The target was a bacterial DUF3795 domain-containing protein.

Target sequence: MQPVLSRCGYRCDLCLAYKPNVEKTPANQQILSDGWFKYFGFRIEAANIVCDGCMGDHLKLIDLACPVRPCVIEKGLQTCAACDEYVCEKLKERMVIFEEVKQRMRNDIPEDDYYYLIQPYENKRRLNYYKLTGEIIK

Starting minibinder sequence: GKVELSTREYNKLTKALYQFLKSKGDEELTERVVRKKVESDIEEANEYIISIVARKYYGDKDLREFLRREFSPEEAEKFIRALEEAAQ

Structure prediction before any mutation:
Amino acid sequence: MQPVLSRCGYRCDLCLAYKPNVEKTPANQQILSDGWFKYFGFRIEAANIVCDGCMGDHLKLIDLACPVRPCVIEKGLQTCAACDEYVCEKLKERMVIFEEVKQRMRNDIPEDDYYYLIQPYENKRRLNYYKLTGEIIK
Amino acid sequence: GKVELSTREYNKLTKALYQFLKSKGDEELTERVVRKKVESDIEEANEYIISIVARKYYGDKDLREFLRREFSPEEAEKFIRALEEAAQ
Repeated sequence: MQPVLSRCGYRCDLCLAYKPNVEKTPANQQILSDGWFKYFGFRIEAANIVCDGCMGDHLKLIDLACPVRPCVIEKGLQTCAACDEYVCEKLKERMVIFEEVKQRMRNDIPEDDYYYLIQPYENKRRLNYYKLTGEIIK
Repeated sequence: GKVELSTREYNKLTKALYQFLKSKGDEELTERVVRKKVESDIEEANEYIISIVARKYYGDKDLREFLRREFSPEEAEKFIRALEEAAQ
């Protein structure tokens, strides 16, 4: 599967809520429901966890209140990496930084939790790398 | 310092410095630049990158020629002066 870099720098192709990933492994919906609550403090019922990805039109999305997607579209940009106001307050509201998650949890983060629940959403490092190199990393 | 760069100018310069380092085959400094850009706030990363490249390459003829090729004369000279100051 090709990398899918979202408007705010998430990797939709790595997100277990992305529709192709749900279709492949539906049991992961419960992993996300529990994991998002554990690490980010919000709960969506597992049966409702499916997302078409941020880059399409008129889509089912997990984050209906996202301030980033409408902003990036209005400016005619593909991602926040191309914005002169990088990093703005809108983007900060959706930033995930692994070291901050580790500090907040005050515990080691299990390896599987990192790959399923953190890595897809590590947008700061991914956008910074993309701005410098033009390449999309995990 | 005397030279002040906007955020847009910082991003343009650091991207160009990254491309220059790759063209020179300087794998060690390239790795340090990438790591710093990924791990730090953008302002801190930009200042660090300019500083470490300037300390090694300020006097490098290829670097000045690269910048003059990539940017307008006015912009290139501004960036060269910024590197000169950072090499202090």

All structures were generated by a model, and the effects on binding were predicted from them rather than measured.

Trial 1 made V34L in the binder's second helix, a change predicted to weaken binding. Neither the starting design nor the variant could be placed reliably on the target, so no contacts explained why the larger leucine fared worse. The starting design remained the incumbent.

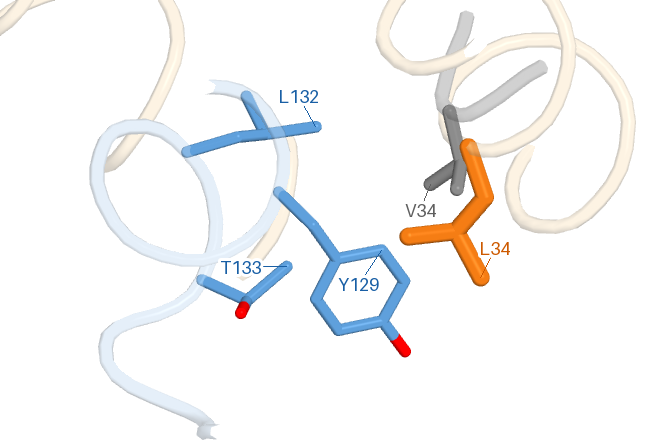
V34L beside target Tyr129, Leu132 and Thr133, with the old side chain in gray, the new one in orange and the target's residues in blue. Each close-up shows one of several predicted models, with close polar atoms joined by dashes; only those that persist from model to model count as bonds in the text.

Trial 2, R8L in the first helix, left predicted binding about the same. With the charged side chain exchanged for a hydrophobic one, the binder still had no well-defined position on the target, and Arg8 was retained.

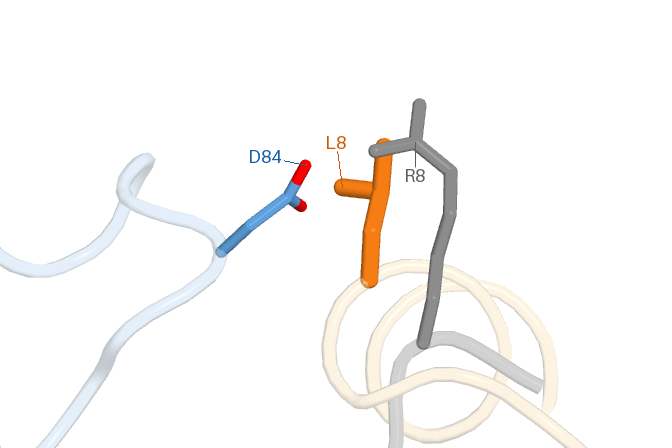
R8L, shown with target Asp84.

In trial 3, K15R in the first helix was predicted to stabilize the complex. The binder now took up a definite position, with its Arg15 lying against target Leu132. Both lysine and arginine are positive, so charge alone was an unlikely cause. Arginine reaches farther and ends in a flat guanidinium group, which may have fitted better against this end of the target helix. The variant became the incumbent.

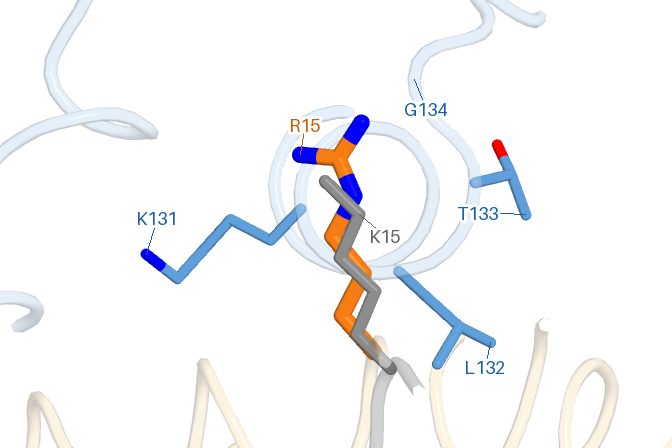
K15R near target Lys131, Leu132, Thr133 and Gly134.

Trial 4 tried R15N and brought a large predicted loss. The contact between binder Arg15 and target Leu132 disappeared, along with any dependable placement of the binder. Asparagine is neutral and much shorter, and it probably could not span the gap. Arg15 stayed.

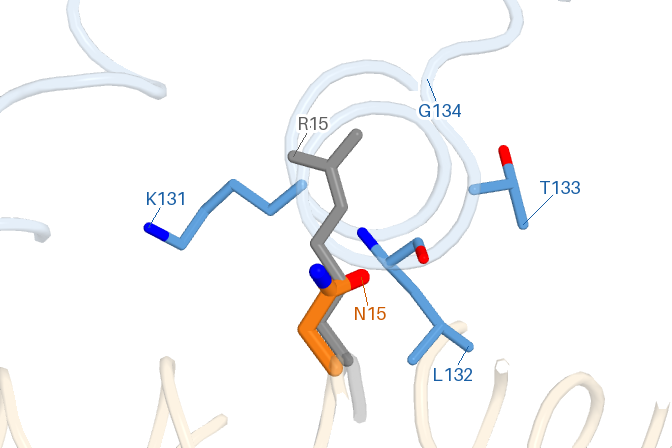
R15N alongside target residues Lys131 through Gly134.

Trial 5 paired R15K/Y58F, and the modelled interface deteriorated. Binder Lys15 only grazed target Lys131 and Leu132, whereas arginine had rested against the leucine. Binder position 58, in a loop, made no lasting target contact as either tyrosine or phenylalanine. Taken with trial 3, this pointed to the return of lysine as the likelier cause, although Y58F was not tested alone. Neither change was kept.

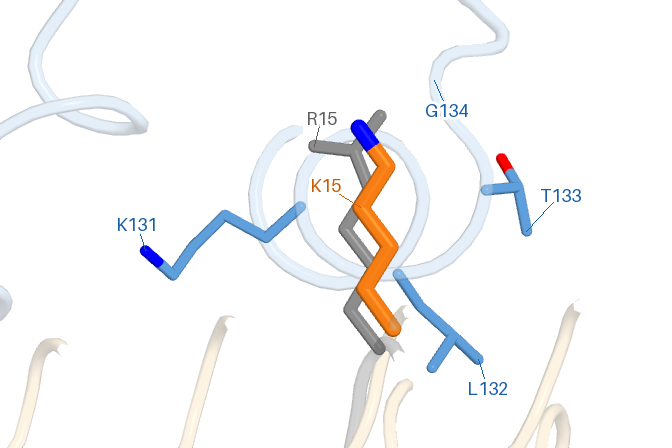
R15K with target Lys131, Leu132, Thr133 and Gly134.

Trial 6, N11Q/R15T/K37W, was predicted to destabilize the complex severely. In the incumbent, binder Asn11 brushed target Lys131, and binder Arg15 met target Leu132. Lys37, on the binder's second helix, lay against target Asn128 and Leu132 and hydrogen-bonded to that asparagine through its backbone. The variant had no reliable binding arrangement. Because every change affected a contacting residue, the loss could not be assigned to any one of them, and all were dropped.

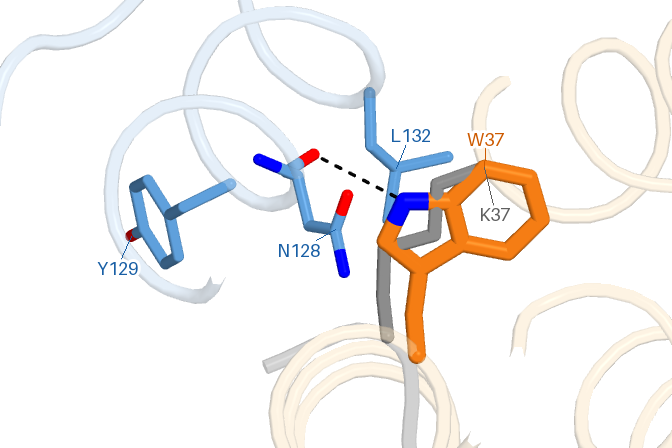
K37W beside target Asn128, Tyr129 and Leu132.

With R8Y/Y18G/K37Q in trial 7, the modelled interface deteriorated sharply. Binder Arg8 had made only a glancing contact with target Asp84, but binder Tyr18 had covered target Leu132 and Thr133, and binder Lys37 had engaged target Asn128 and Leu132. Afterwards the binder's position was uncertain. Glycine removes the aromatic ring and tends to loosen a helix, which made Y18G a plausible contributor, though its effect was not isolated. The incumbent stood.

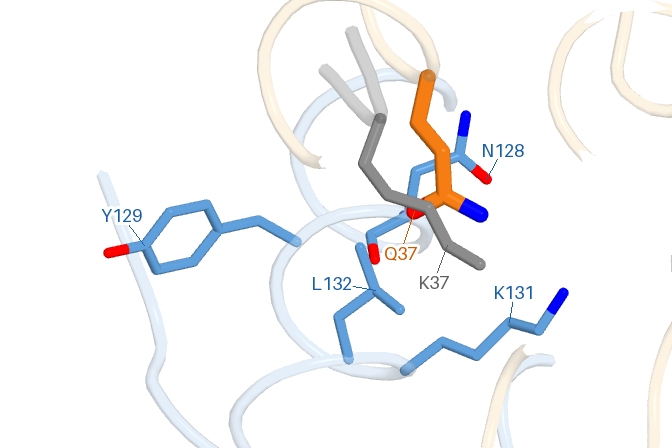
K37Q among target Asn128, Tyr129, Lys131 and Leu132.

Trial 8 combined R15W/K37R, which was predicted to weaken binding greatly. Both replaced binder residues had leaned on target Leu132, and the variant no longer docked in a defined way. A bulky, rigid tryptophan may have been a poor substitute for the flexible Arg15, but the larger charged group at binder position 37 could also have contributed. The pair was discarded.

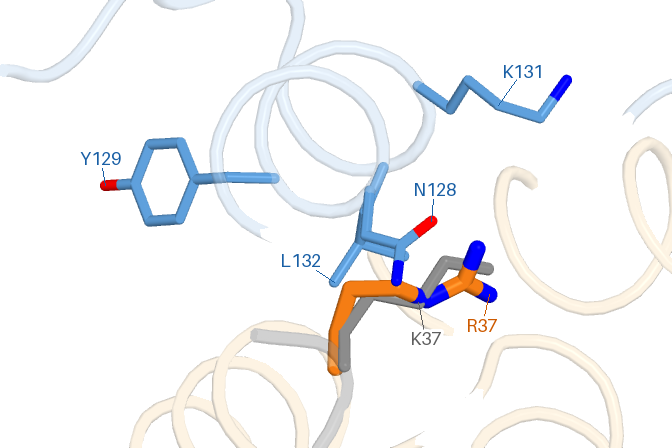
K37R, shown with target Asn128, Tyr129, Lys131 and Leu132.

Trial 9 made R15T alone, for a large predicted loss. Once more the packing against target Leu132 gave way to an unresolved complex, so this change was enough by itself to cause a loss of the kind seen in trial 6. Threonine is branched close to the backbone and suits helices poorly. The similar result with asparagine suggested that short reach, perhaps together with the missing charge, was the shared problem. The incumbent kept Arg15.

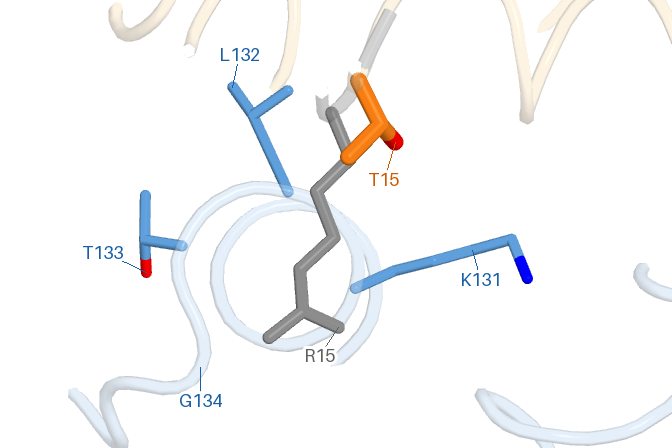
R15T next to the target stretch from Lys131 to Gly134.

Trial 10 introduced I42F in the binder's third helix, with no clear predicted gain or loss. Phenylalanine sat against target Tyr86, as isoleucine had. Elsewhere, binder Arg15 gained a hydrogen bond to the backbone of target Lys131, while the backbone of binder Ser40 lost its bond to target Asn128. These shifts may have offset each other, and the change was not adopted.

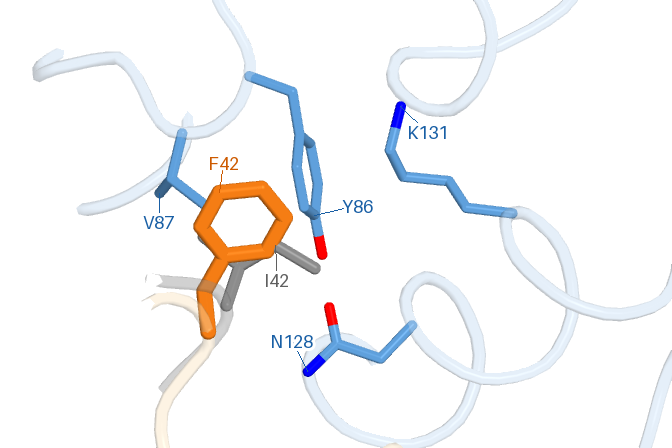
I42F near target Tyr86, Val87, Asn128 and Lys131.

In trial 11, Q19R/K37M was predicted to strengthen binding. Position 19, in the binder's first helix, had no persistent target contact before or after. Binder Met37 preserved the lysine's backbone hydrogen bond to target Asn128 and its packing against target Asn128 and Leu132, so the contacts did not explain the gain. Methionine offers similar length without a charge, which could suit a place beside leucine, but a contribution from Q19R could not be excluded. Both changes entered the incumbent.

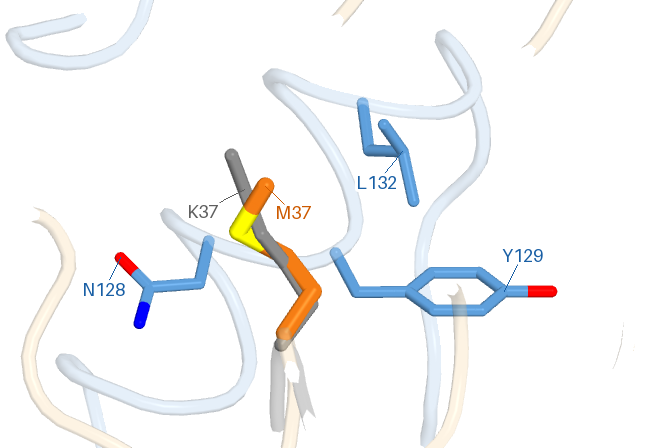
K37M alongside target Asn128, Tyr129 and Leu132.

Trial 12 placed D41Q in the loop between the binder's second and third helices and was predicted to destabilize the complex. Binder Asp41 had formed a salt bridge with target Lys124, whereas the neutral glutamine only skimmed target Ile97, Glu100 and Lys124. Binder Val33 also lost its packing against target Leu132. New hydrogen bonds ran from the backbones of binder Val38 and Ser40 to target Lys124, and from binder Asn11 to the backbone of target Tyr86. They apparently did not make up for the lost charge pair and packing, and Asp41 was retained.

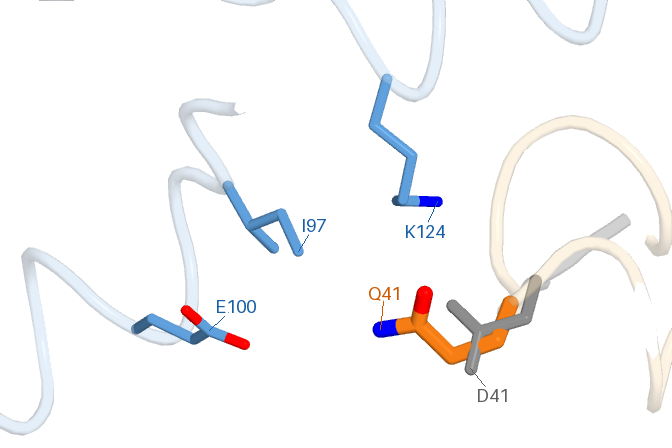
D41Q with target Ile97, Glu100 and Lys124.

Trial 13 repeated I42F, now on the incumbent carrying Q19R/K37M, and the modelled interface improved. Here binder Ile42 already touched target Tyr86, Asn128 and Lys131, and phenylalanine kept the same partners. Binder Asn11 gained a hydrogen bond to the backbone of target Lys131, and binder Arg15 gained packing against target Lys131 and Leu132. The broader ring may have filled this patch better and helped seat the first helix. The contrast with trial 10 suggested that its value depended on the surrounding sequence. Phe42 was carried forward.

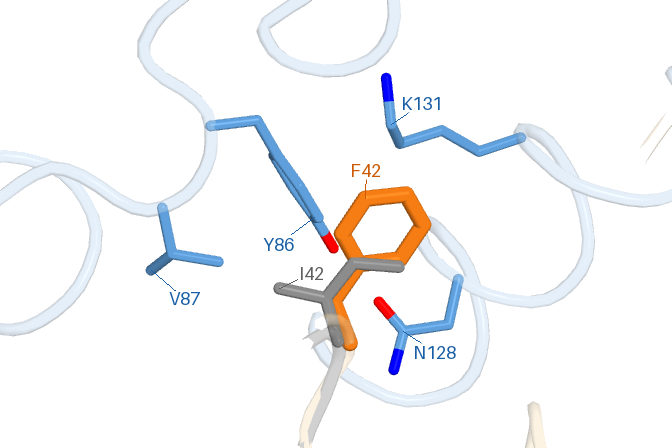
I42F among target Tyr86, Val87, Asn128 and Lys131.

A large predicted loss followed T14M, in the first helix, in trial 14. Threonine and methionine each made only marginal contact with target Leu132, and the differences lay elsewhere. Binder Asn11 lost its bond to the backbone of target Lys131, binder Arg15 came off target Leu132, and binder Phe42 came off target Asn128. The longer side chain may have shifted its neighbours in this sequence without adding useful contact of its own. The incumbent was unchanged.

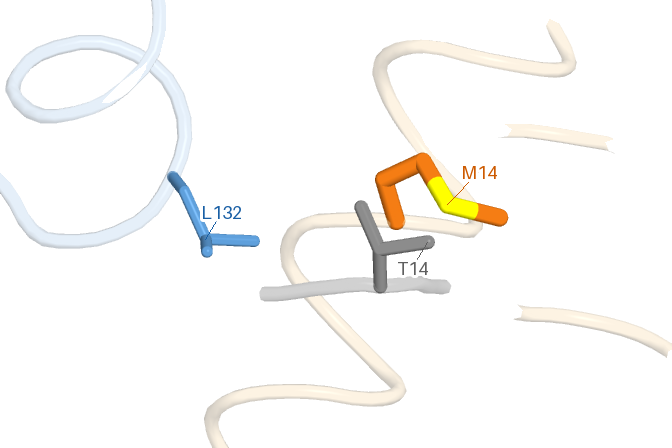
T14M beside target Leu132.

Trial 15 combined T7I/N11A/T14M/V38M and gave a predicted gain. In the binder's first helix, Ile7 settled against target Asp84, Glu85 and Tyr86, where threonine had only brushed Asp84 and Tyr86. In its second helix, Met38 kept valine's contacts with target Arg125 and Tyr129 and also reached target Ile137. Binder Ala11 gave up asparagine's hydrogen bonds and close packing with target Lys131, while binder Met14 still scarcely met target Leu132. Binder Arg15 traded its packing against target Lys131 and Leu132 for hydrogen bonds to the backbone of target Tyr130 and Leu132 and contact with target Thr133.

Added hydrophobic contact and the repositioned arginine could both have helped. The small Ala11 might also have made room for Met14, a helical turn away, which had been so costly alone. No single change could be credited, and the whole set passed into the incumbent.

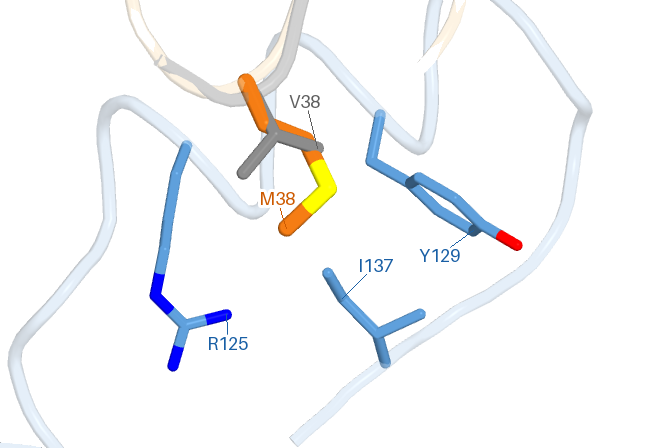
V38M near target Arg125, Tyr129 and Ile137.

Trial 16, R64E in the binder's fourth helix, made no appreciable difference to predicted binding. Neither side chain had a sustained target contact, which probably explained why the charge reversal mattered so little. Binder Arg15 exchanged its hydrogen bond to the backbone of target Leu132 for packing against that residue. The incumbent kept Arg64.

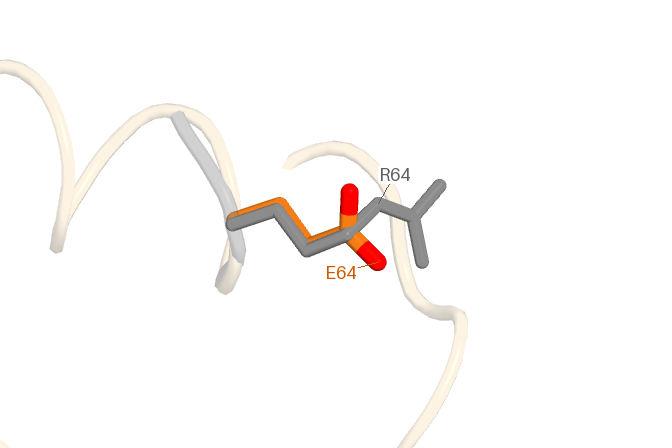
R64E, with no target residue close enough to be drawn.

Trial 17 made F42Y/N46S/D62N, which was predicted to strengthen binding. Binder Tyr42 lay against target Tyr86, Asn128 and Lys131 just as phenylalanine had, with no hydrogen bond to the target seen for its hydroxyl. Binder positions 46 and 62, in the third and fourth helices, had no consistent target contact in either form. Binder Ile7 lost its packing with target Glu85, as did binder Val34 with target Leu132. The contacts did not account for the gain, and the changes were kept together.

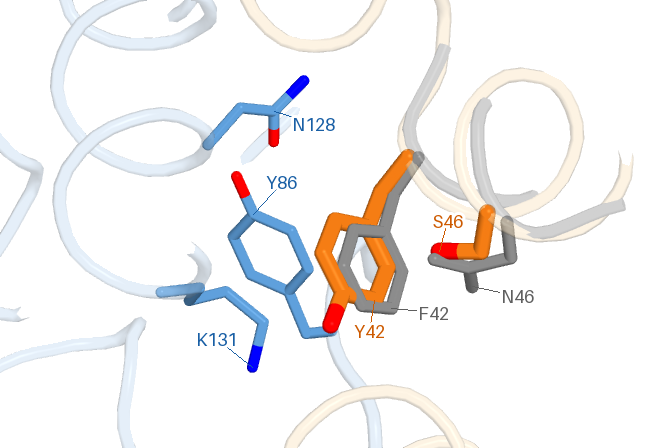
F42Y/N46S, shown with target Tyr86, Asn128 and Lys131.

That variant was the best design overall, with a well-defined modelled interface and a large predicted gain over the start. It carried T7I/N11A/T14M/K15R/Q19R/K37M/V38M/I42Y/N46S/D62N.

Final sequence: GKVELSIREYAKLMRALYRFLKSKGDEELTERVVRKMMESDYEEASEYIISIVARKYYGDKNLREFLRREFSPEEAEKFIRALEEAAQ

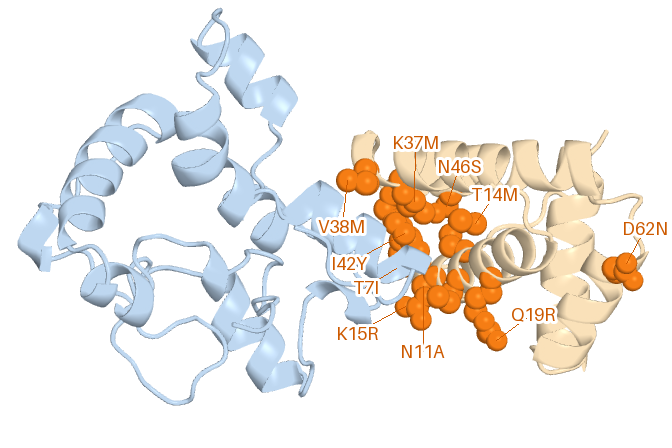
The whole final complex, with the target in pale blue, the binder in pale orange and the side chains that differ from the start as orange spheres.

The predictions favored a binder that covered the target helix from Lys124 to Thr133 and reached across to the target loop bearing Asp84 and Tyr86. The clearest preference was for arginine at binder position 15, which in the best design hydrogen-bonded to the backbone of target Tyr130, Lys131 and Leu132. Aspartate was favored at binder position 41, opposite target Lys124, and an aromatic ring at 42, against target Tyr86, Asn128 and Lys131, though the ring helped only once Q19R/K37M was present.

Largely hydrophobic side chains carried the rest of the modelled interface. Binder Tyr18, Val33 and Met37 gathered around target Leu132, binder Val34 and Met38 met target Tyr129, and binder Ile7 lay against target Asp84. The backbones of binder Met37 and Ser40 held target Asn128. Support for Ile7 and the methionines came only from combined changes. The predictions argued against replacing binder Arg15 with lysine or a short polar residue, neutralizing Asp41, or introducing Met14 by itself, and more tentatively against enlarging Val34 or removing the ring of Tyr18.